# Fitting a minibinder to an anti-sigma factor antagonist

A tyrosine in a loop stands out at this site, among helices otherwise dominated by aliphatic, small polar and charged side chains. It belongs to an anti-sigma factor antagonist from Bacillota, the target of a 77-residue helical minibinder.

Target sequence, possibly one domain of the protein: MGLEILKKFDKDDNQWVVSPIGEIDIYTSDEFKNMLLQLVEEEGTDITIVGDSLEYIDSTGLGVLISILKKLKESNNTITITNIKPSIKKLLELTSLDKVFIIKE

Starting binder: SKSKRQKKLAKLLEESAYDIFDFVFDYLIKKEIDKEYIRIILRFIYQQFKKAAEKLKNEKLAENLEKILKKYLKKVD

Predicted complex (target, then binder):
Amino acid sequence: MGLEILKKFDKDDNQWVVSPIGEIDIYTSDEFKNMLLQLVEEEGTDITIVGDSLEYIDSTGLGVLISILKKLKESNNTITITNIKPSIKKLLELTSLDKVFIIKE
Amino acid sequence: SKSKRQKKLAKLLEESAYDIFDFVFDYLIKKEIDKEYIRIILRFIYQQFKKAAEKLKNEKLAENLEKILKKYLKKVD
Repeated sequence: MGLEILKKFDKDDNQWVVSPIGEIDIYTSDEFKNMLLQLVEEEGTDITIVGDSLEYIDSTGLGVLISILKKLKESNNTITITNIKPSIKKLLELTSLDKVFIIKE
Repeated sequence: SKSKRQKKLAKLLEESAYDIFDFVFDYLIKKEIDKEYIRIILRFIYQQFKKAAEKLKNEKLAENLEKILKKYLKKVD
């Protein structure tokens, strides 16, 4: 399973909206990280990760998100994650990362 | 032999592990979470990274991940 990433800048909310499609794992996490880093360099704003089409994410993918969050916090920005599958939400809860990101339905 | 891709993936996994362990540990300590619960969370995180390392079939990487866990468990003490 590969990874496709849709992205757009939402001018009304002044944030990036990123929609990963497929799986974020050890084999695709580098692609995900590089793309997010480019967005942060282009506009250092909040990022919303739309989880509707995110089939899977493992610890490597979560590490990418933490790396990006560390950069965003330098400018008082954060990461919101929406509409993720119950299995992904549980992974966030068991690692306590659900308290670090803004999780929305 | 050693492929450039496999070396890059191992490095990414180790960097992700350090980032998560460091960030979560600092967060849990700052929130004054019970030390035994912190250890449980850290061990769970380790198991997730161990599963990812097993996909790469890299025993040295698995050993390095265990060393990272032990470093943070010692910091809890």

All structures and effects on binding described here came from computational prediction, and none was measured. Binder helix 1 ran from the target's Ile26 and Tyr27 past Thr60 to Lys70 and Val100, while helix 2 lay against Ser59, Leu91, Leu94 and Thr95. Each variant was made from, and compared with, the parent sequence, meaning the best design so far. Mutations always refer to the binder.

## Helix 2 and its neighbours

Leu28→His and Phe44→Asp together were predicted to diminish binding greatly. Phe44, in helix 2, had rested on the target's Leu91, Leu94 and Thr95, whereas aspartate only grazed Leu94. His28, in helix 1, formed a hydrogen bond to target Ser96, but binder Ser16 and Ile41 lost packing. Replacing a ring with a short, charged group on a nonpolar patch was the likely cost, although the mutations were not tested separately.

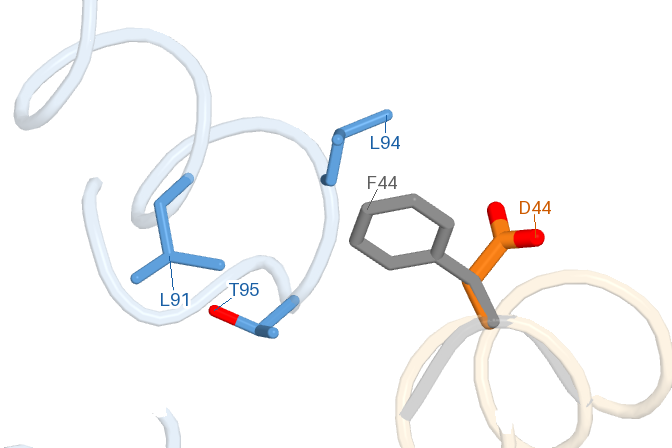
Phe44→Asp beside target Leu91, Leu94 and Thr95, with the old side chain in gray, the new one in orange and target residues in blue. Only one of the repeated predictions is pictured each time, with dashes for its possible hydrogen bonds; the text goes by what most predictions agree on, which may be fewer bonds.

Gln48→Glu, in helix 2, was expected to reduce affinity. Glutamate kept both the backbone hydrogen bond with target Ser59 and the packing on Leu91, while binder Ser16 stopped packing on target Thr60. These contacts explained little, but a charge may have been harder to bury here than a neutral amide.

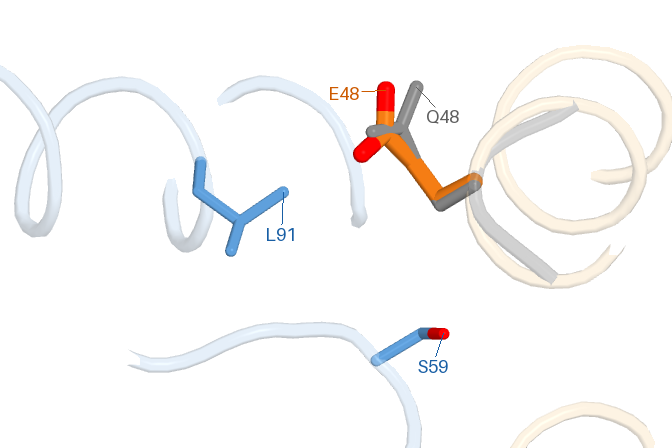
Gln48→Glu with target Ser59 and Leu91.

A large drop in affinity was predicted for Leu56→Phe. This helix 2 leucine had touched both Ile26 and Tyr27 of the target loop, but phenylalanine kept only Ile26. Binder Ser16 also lost its hydrogen bond and packing with target Thr60, suggesting that the bulkier, stiffer side chain disturbed the seating of helix 1.

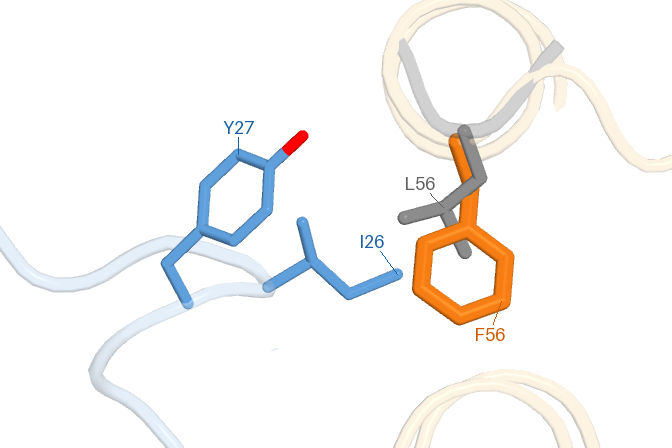
Leu56→Phe with target Ile26 and Tyr27.

The variant combining Arg5→Gln and Phe49→His was predicted to be harmful. In helix 1, Gln5 lost arginine's hydrogen bond to the backbone of target Tyr27. In helix 2, His49 still packed on target Ser59 and added hydrogen bonds to it, while binder Ser16 abandoned Thr60 and Gly63 for the Ser59 backbone. The new polar contacts evidently did not offset the losses, and either mutation could have been responsible.

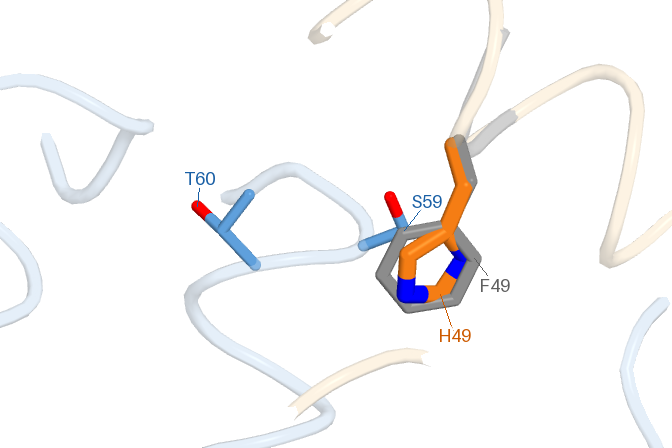
Phe49→His with target Ser59 and Thr60.

## Positions facing Lys70 and Ser59

Phe23→Lys was predicted to diminish binding severely. The helix 1 ring had lain among target Ile66, Leu69, Lys70, Lys73 and Val100, and with lysine no reliable binding arrangement emerged. Presumably the mutation both removed a broad nonpolar surface and brought a positive charge close to the target's own lysines.

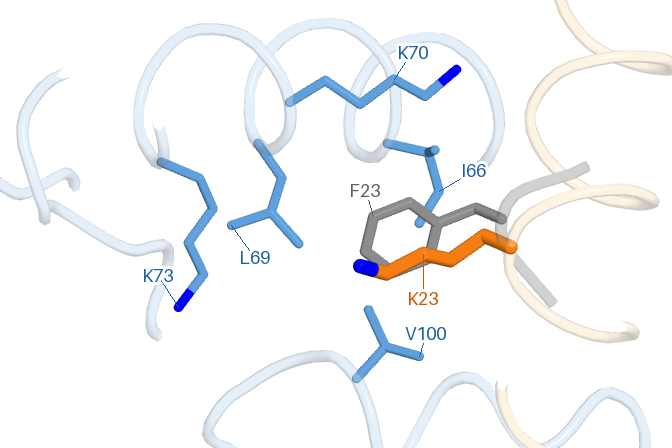
Phe23→Lys with target Ile66, Leu69, Lys70, Lys73 and Val100.

Phe49→Lys was expected to reduce affinity sharply. Phenylalanine had packed on target Ser59, whereas the lysine variant could not be placed on the target with confidence. Together with the histidine variant, this suggested that the position preferred a nonpolar side chain despite facing a serine.

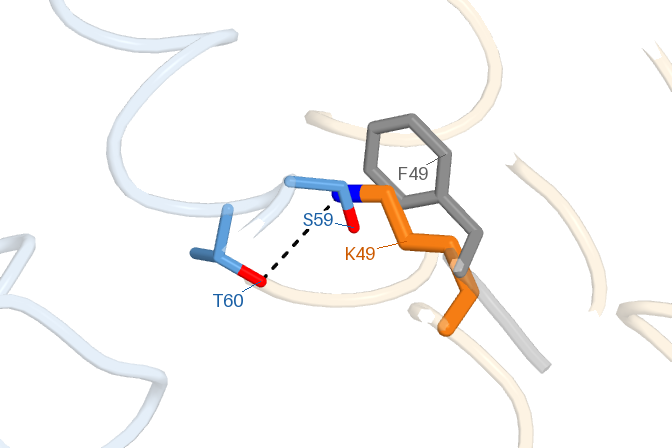
Phe49→Lys with target Ser59 and Thr60.

Asp22→Glu with Phe23→Tyr, both in helix 1, was predicted to boost binding, and this variant became the parent sequence. Asp22 had made no stable target contact, but the longer glutamate reached Lys70 to form a salt bridge. Tyrosine preserved the ring's packing on target Ile66, Leu69, Lys70 and Val100, though not Lys73. The salt bridge was a plausible contributor, but the gain belonged to the pair.

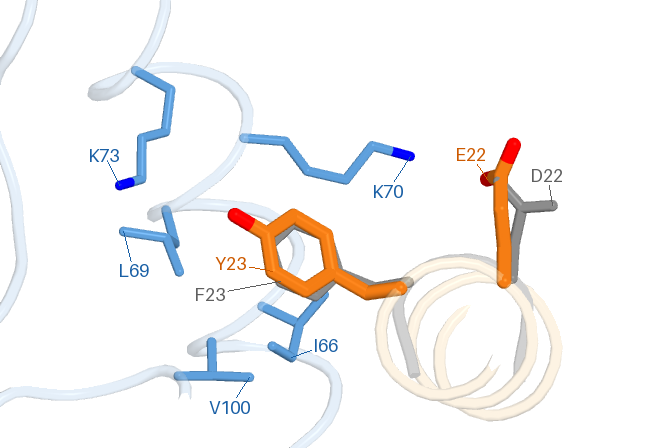
Phe23→Tyr and Asp22→Glu with target Ile66, Leu69, Lys70, Lys73 and Val100.

## Around Thr60 and Thr95

Leu12→Ile was predicted to be very harmful. The helix 1 leucine had fitted against target Ser29, Asp30 and Thr60, but isoleucine retained only Asp30, and binder Ser16 lost its hold on Thr60. These side chains are isomers, so shape was the probable issue: isoleucine branches next to the backbone, while leucine carries its bulk farther out.

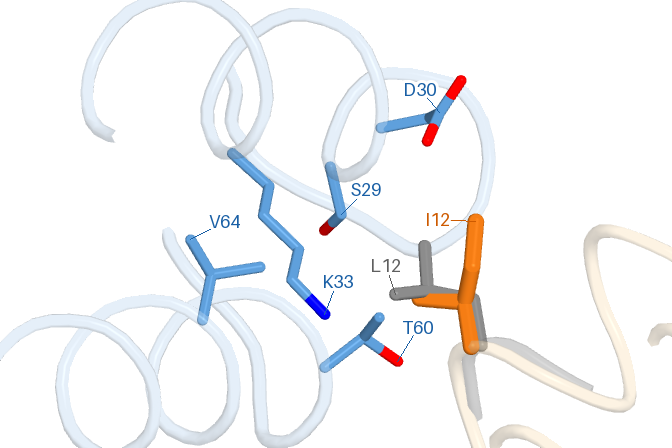
Leu12→Ile with target Ser29, Asp30, Lys33, Thr60 and Val64.

Ile41→Thr, in helix 2, was expected to enhance affinity and was carried forward. Threonine packed on target Thr95 as isoleucine had, and the new contacts appeared in helix 1. Binder Tyr27 formed a hydrogen bond to the backbone of target Lys99 and packed on Val100, while binder Leu28 settled on Ser96. The smaller side chain may have let that end of the binder sit closer.

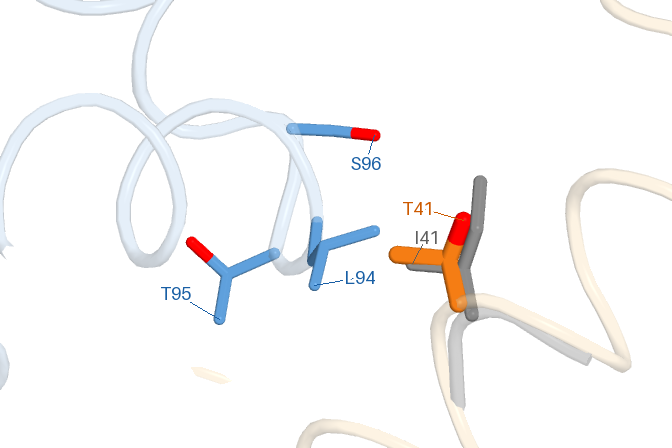
Ile41→Thr with target Leu94, Thr95 and Ser96.

## The binder's aromatic rings

Phe25→Leu was predicted to be harmless but no improvement, so the parent sequence stayed. Neither side chain at this helix 1 position engaged the target steadily. Binder Leu13 and Phe49 replaced Leu12 in packing on target Thr60, and the salt bridge from Glu22 to target Lys70 disappeared. That bridge therefore seemed dispensable, at least in this variant.

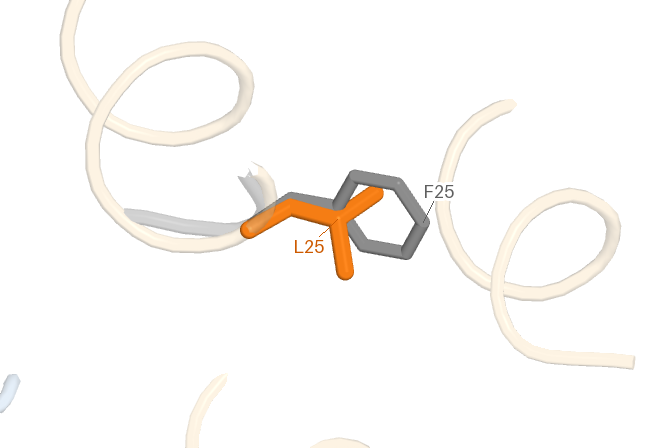
Phe25→Leu, with no target residue close enough to be drawn.

Expected affinity stayed about the same with Phe44→Tyr and Lys55→Arg, both in helix 2, and neither was kept. Tyrosine covered target Leu91, Leu94 and Thr95 just as phenylalanine had. Arginine, like lysine, only brushed target Tyr27 and Tyr56, and also came near Asp58. Set beside the aspartate variant, this supported the idea that the ring was what mattered at position 44.

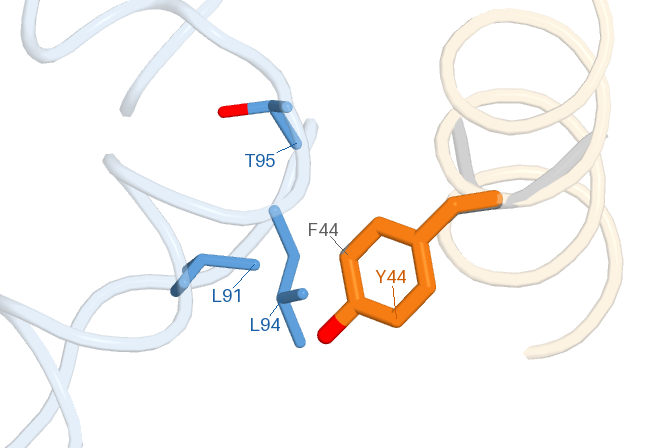
Phe44→Tyr with target Leu91, Leu94 and Thr95.

Tyr23→Gln was predicted to diminish binding. Glutamine held on to target Ile66 but gave up Leu69, Lys70 and Val100. Binder Ser16 and Tyr27 lost their hydrogen bonds to the target backbone, and extra packing by Leu13 and Ile20 did not compensate. Like lysine, this flexible polar side chain appeared to be a poor substitute for a ring.

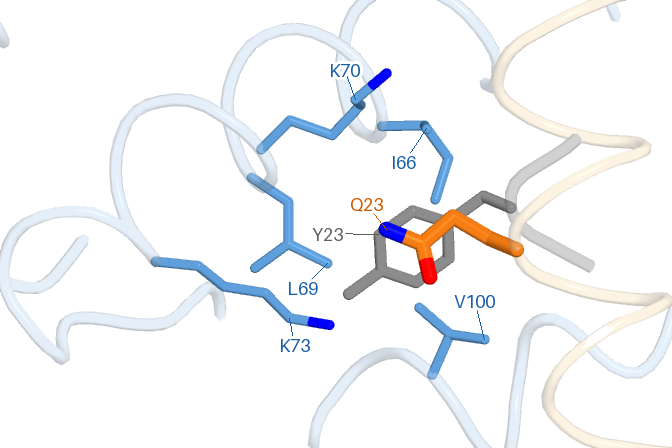
Tyr23→Gln with target Ile66, Leu69, Lys70, Lys73 and Val100.

## Near Leu97 and Ile26

Ile20→Leu was predicted to be helpful and entered the parent sequence. Isoleucine in helix 1 had packed on target Leu62 and Gly63, whereas leucine turned to Leu97, and binder Asp19 gained a hydrogen bond to target Ser67. Leucine's more distant branch probably suited this hydrophobic surface, and its stronger preference for helices may also have helped.

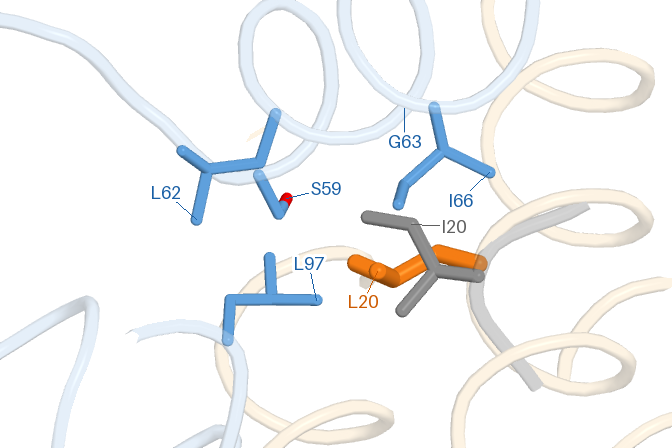
Ile20→Leu with target Ser59, Leu62, Gly63, Ile66 and Leu97.

Lys4→Pro with Ala52→Val was expected to enhance affinity, and both mutations were retained. Position 4, near the start of helix 1, had no lasting target contact before or after. In helix 2, alanine had only skimmed target Asp58, Ser59 and Thr60, while valine packed on Ile26. Filling that space was the more visible explanation, although an effect of proline on the start of the helix could not be excluded.

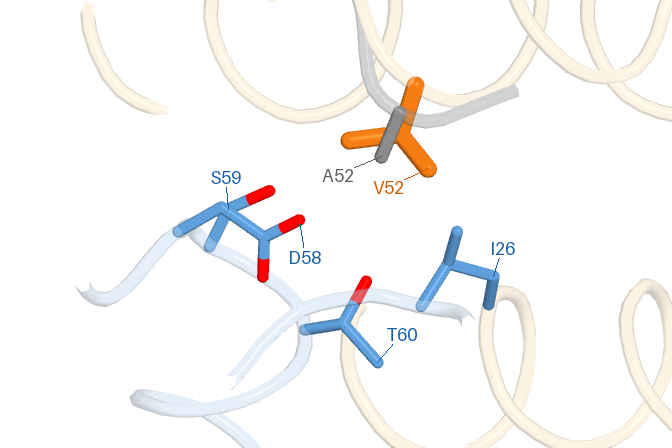
Ala52→Val with target Ile26, Asp58, Ser59 and Thr60.

## The binder's rim and outer surface

Tyr27→Phe, in binder helix 1, left predicted binding essentially unchanged and was not adopted. Removing the hydroxyl eliminated the hydrogen bond to the backbone of target Lys99, but the ring still lay on Lys99 and Val100. Packing thus seemed to supply most of this residue's contribution.

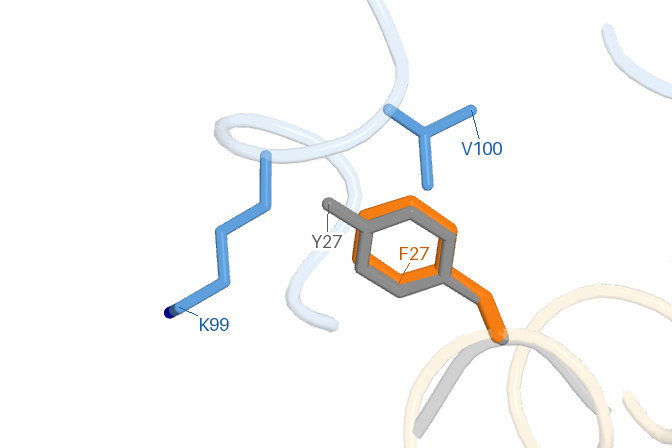
Binder Tyr27→Phe with target Lys99 and Val100.

The charge reversal Glu63→Lys was predicted to be neutral, and the parent sequence stood. Neither residue at this helix 3 position made a persistent target contact. Elsewhere, the salt bridge between binder Lys8 and target Asp30 was lost without apparent penalty.

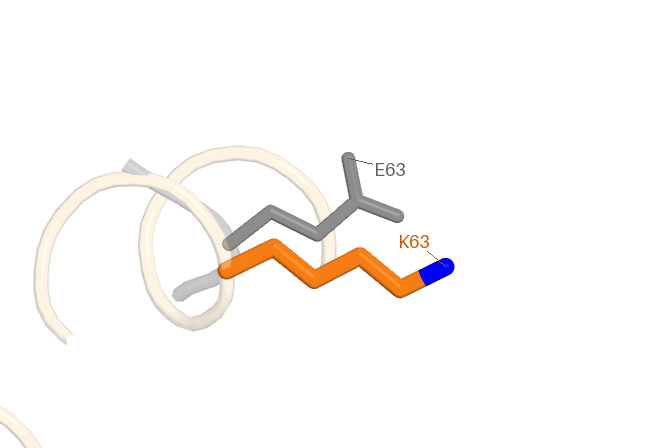
Glu63→Lys, with no target residue near enough to be shown.

Arg43→Asn was expected to have little effect on affinity and was also set aside. Although next to Phe44 in helix 2, neither arginine nor asparagine engaged the target steadily, which probably explained the indifference.

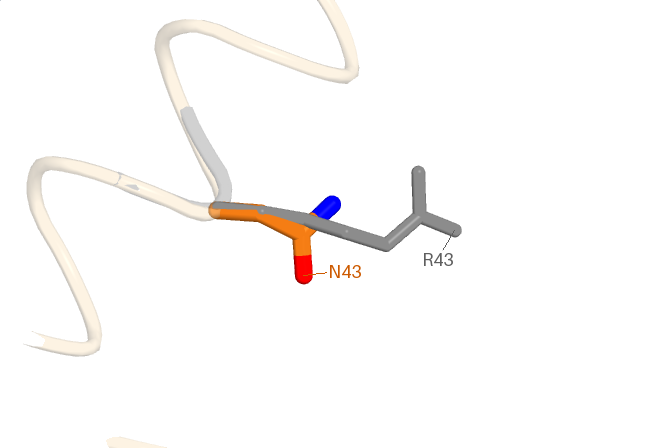
Arg43→Asn, with no target residue within drawing distance.

## The interface as a whole

The best design carried Lys4→Pro, Ile20→Leu, Asp22→Glu, Phe23→Tyr, Ile41→Thr and Ala52→Val. It was predicted to bind far better than the starting binder, with a confidently modelled interface.

Final binder: SKSPRQKKLAKLLEESAYDLFEYVFDYLIKKEIDKEYIRITLRFIYQQFKKVAEKLKNEKLAENLEKILKKYLKKVD

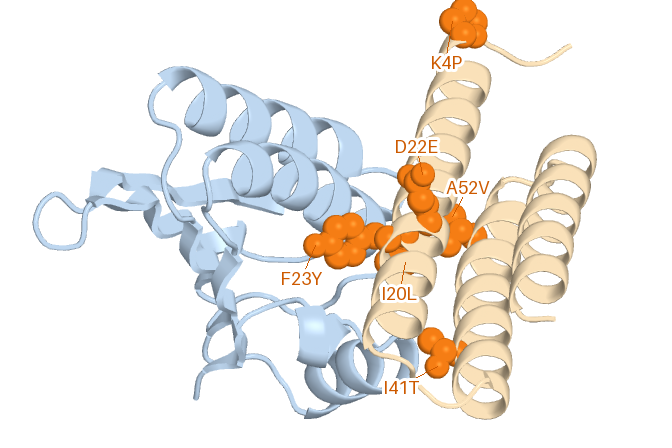
The whole final complex, with the target in pale blue, the binder in pale orange and side chains that differ from the start as orange spheres.

The predictions favored aromatic rings at binder position 23, against target Ile66, Leu69, Lys70 and Val100, and at position 44, over Leu91, Leu94 and Thr95. Phenylalanine or tyrosine served at both, as at position 27, while phenylalanine was preferred at 49, against target Ser59. Aliphatic positions depended on shape: leucine at 12 by target Thr60, at 20 on Leu97 and at 56 on the Ile26 and Tyr27 loop. Threonine suited 41, neutral glutamine suited 48, and valine probably suited 52.

Binder Ser16 lost contact with target Thr60 in many of the variants predicted to bind less well, so that fit appeared worth preserving. The salt bridges from Lys8 and Glu22 seemed less critical. Above all, the predictions argued against charged or flexible polar residues in place of the interface rings, a negative charge at 48, isoleucine at 12 and a bulky ring at 56.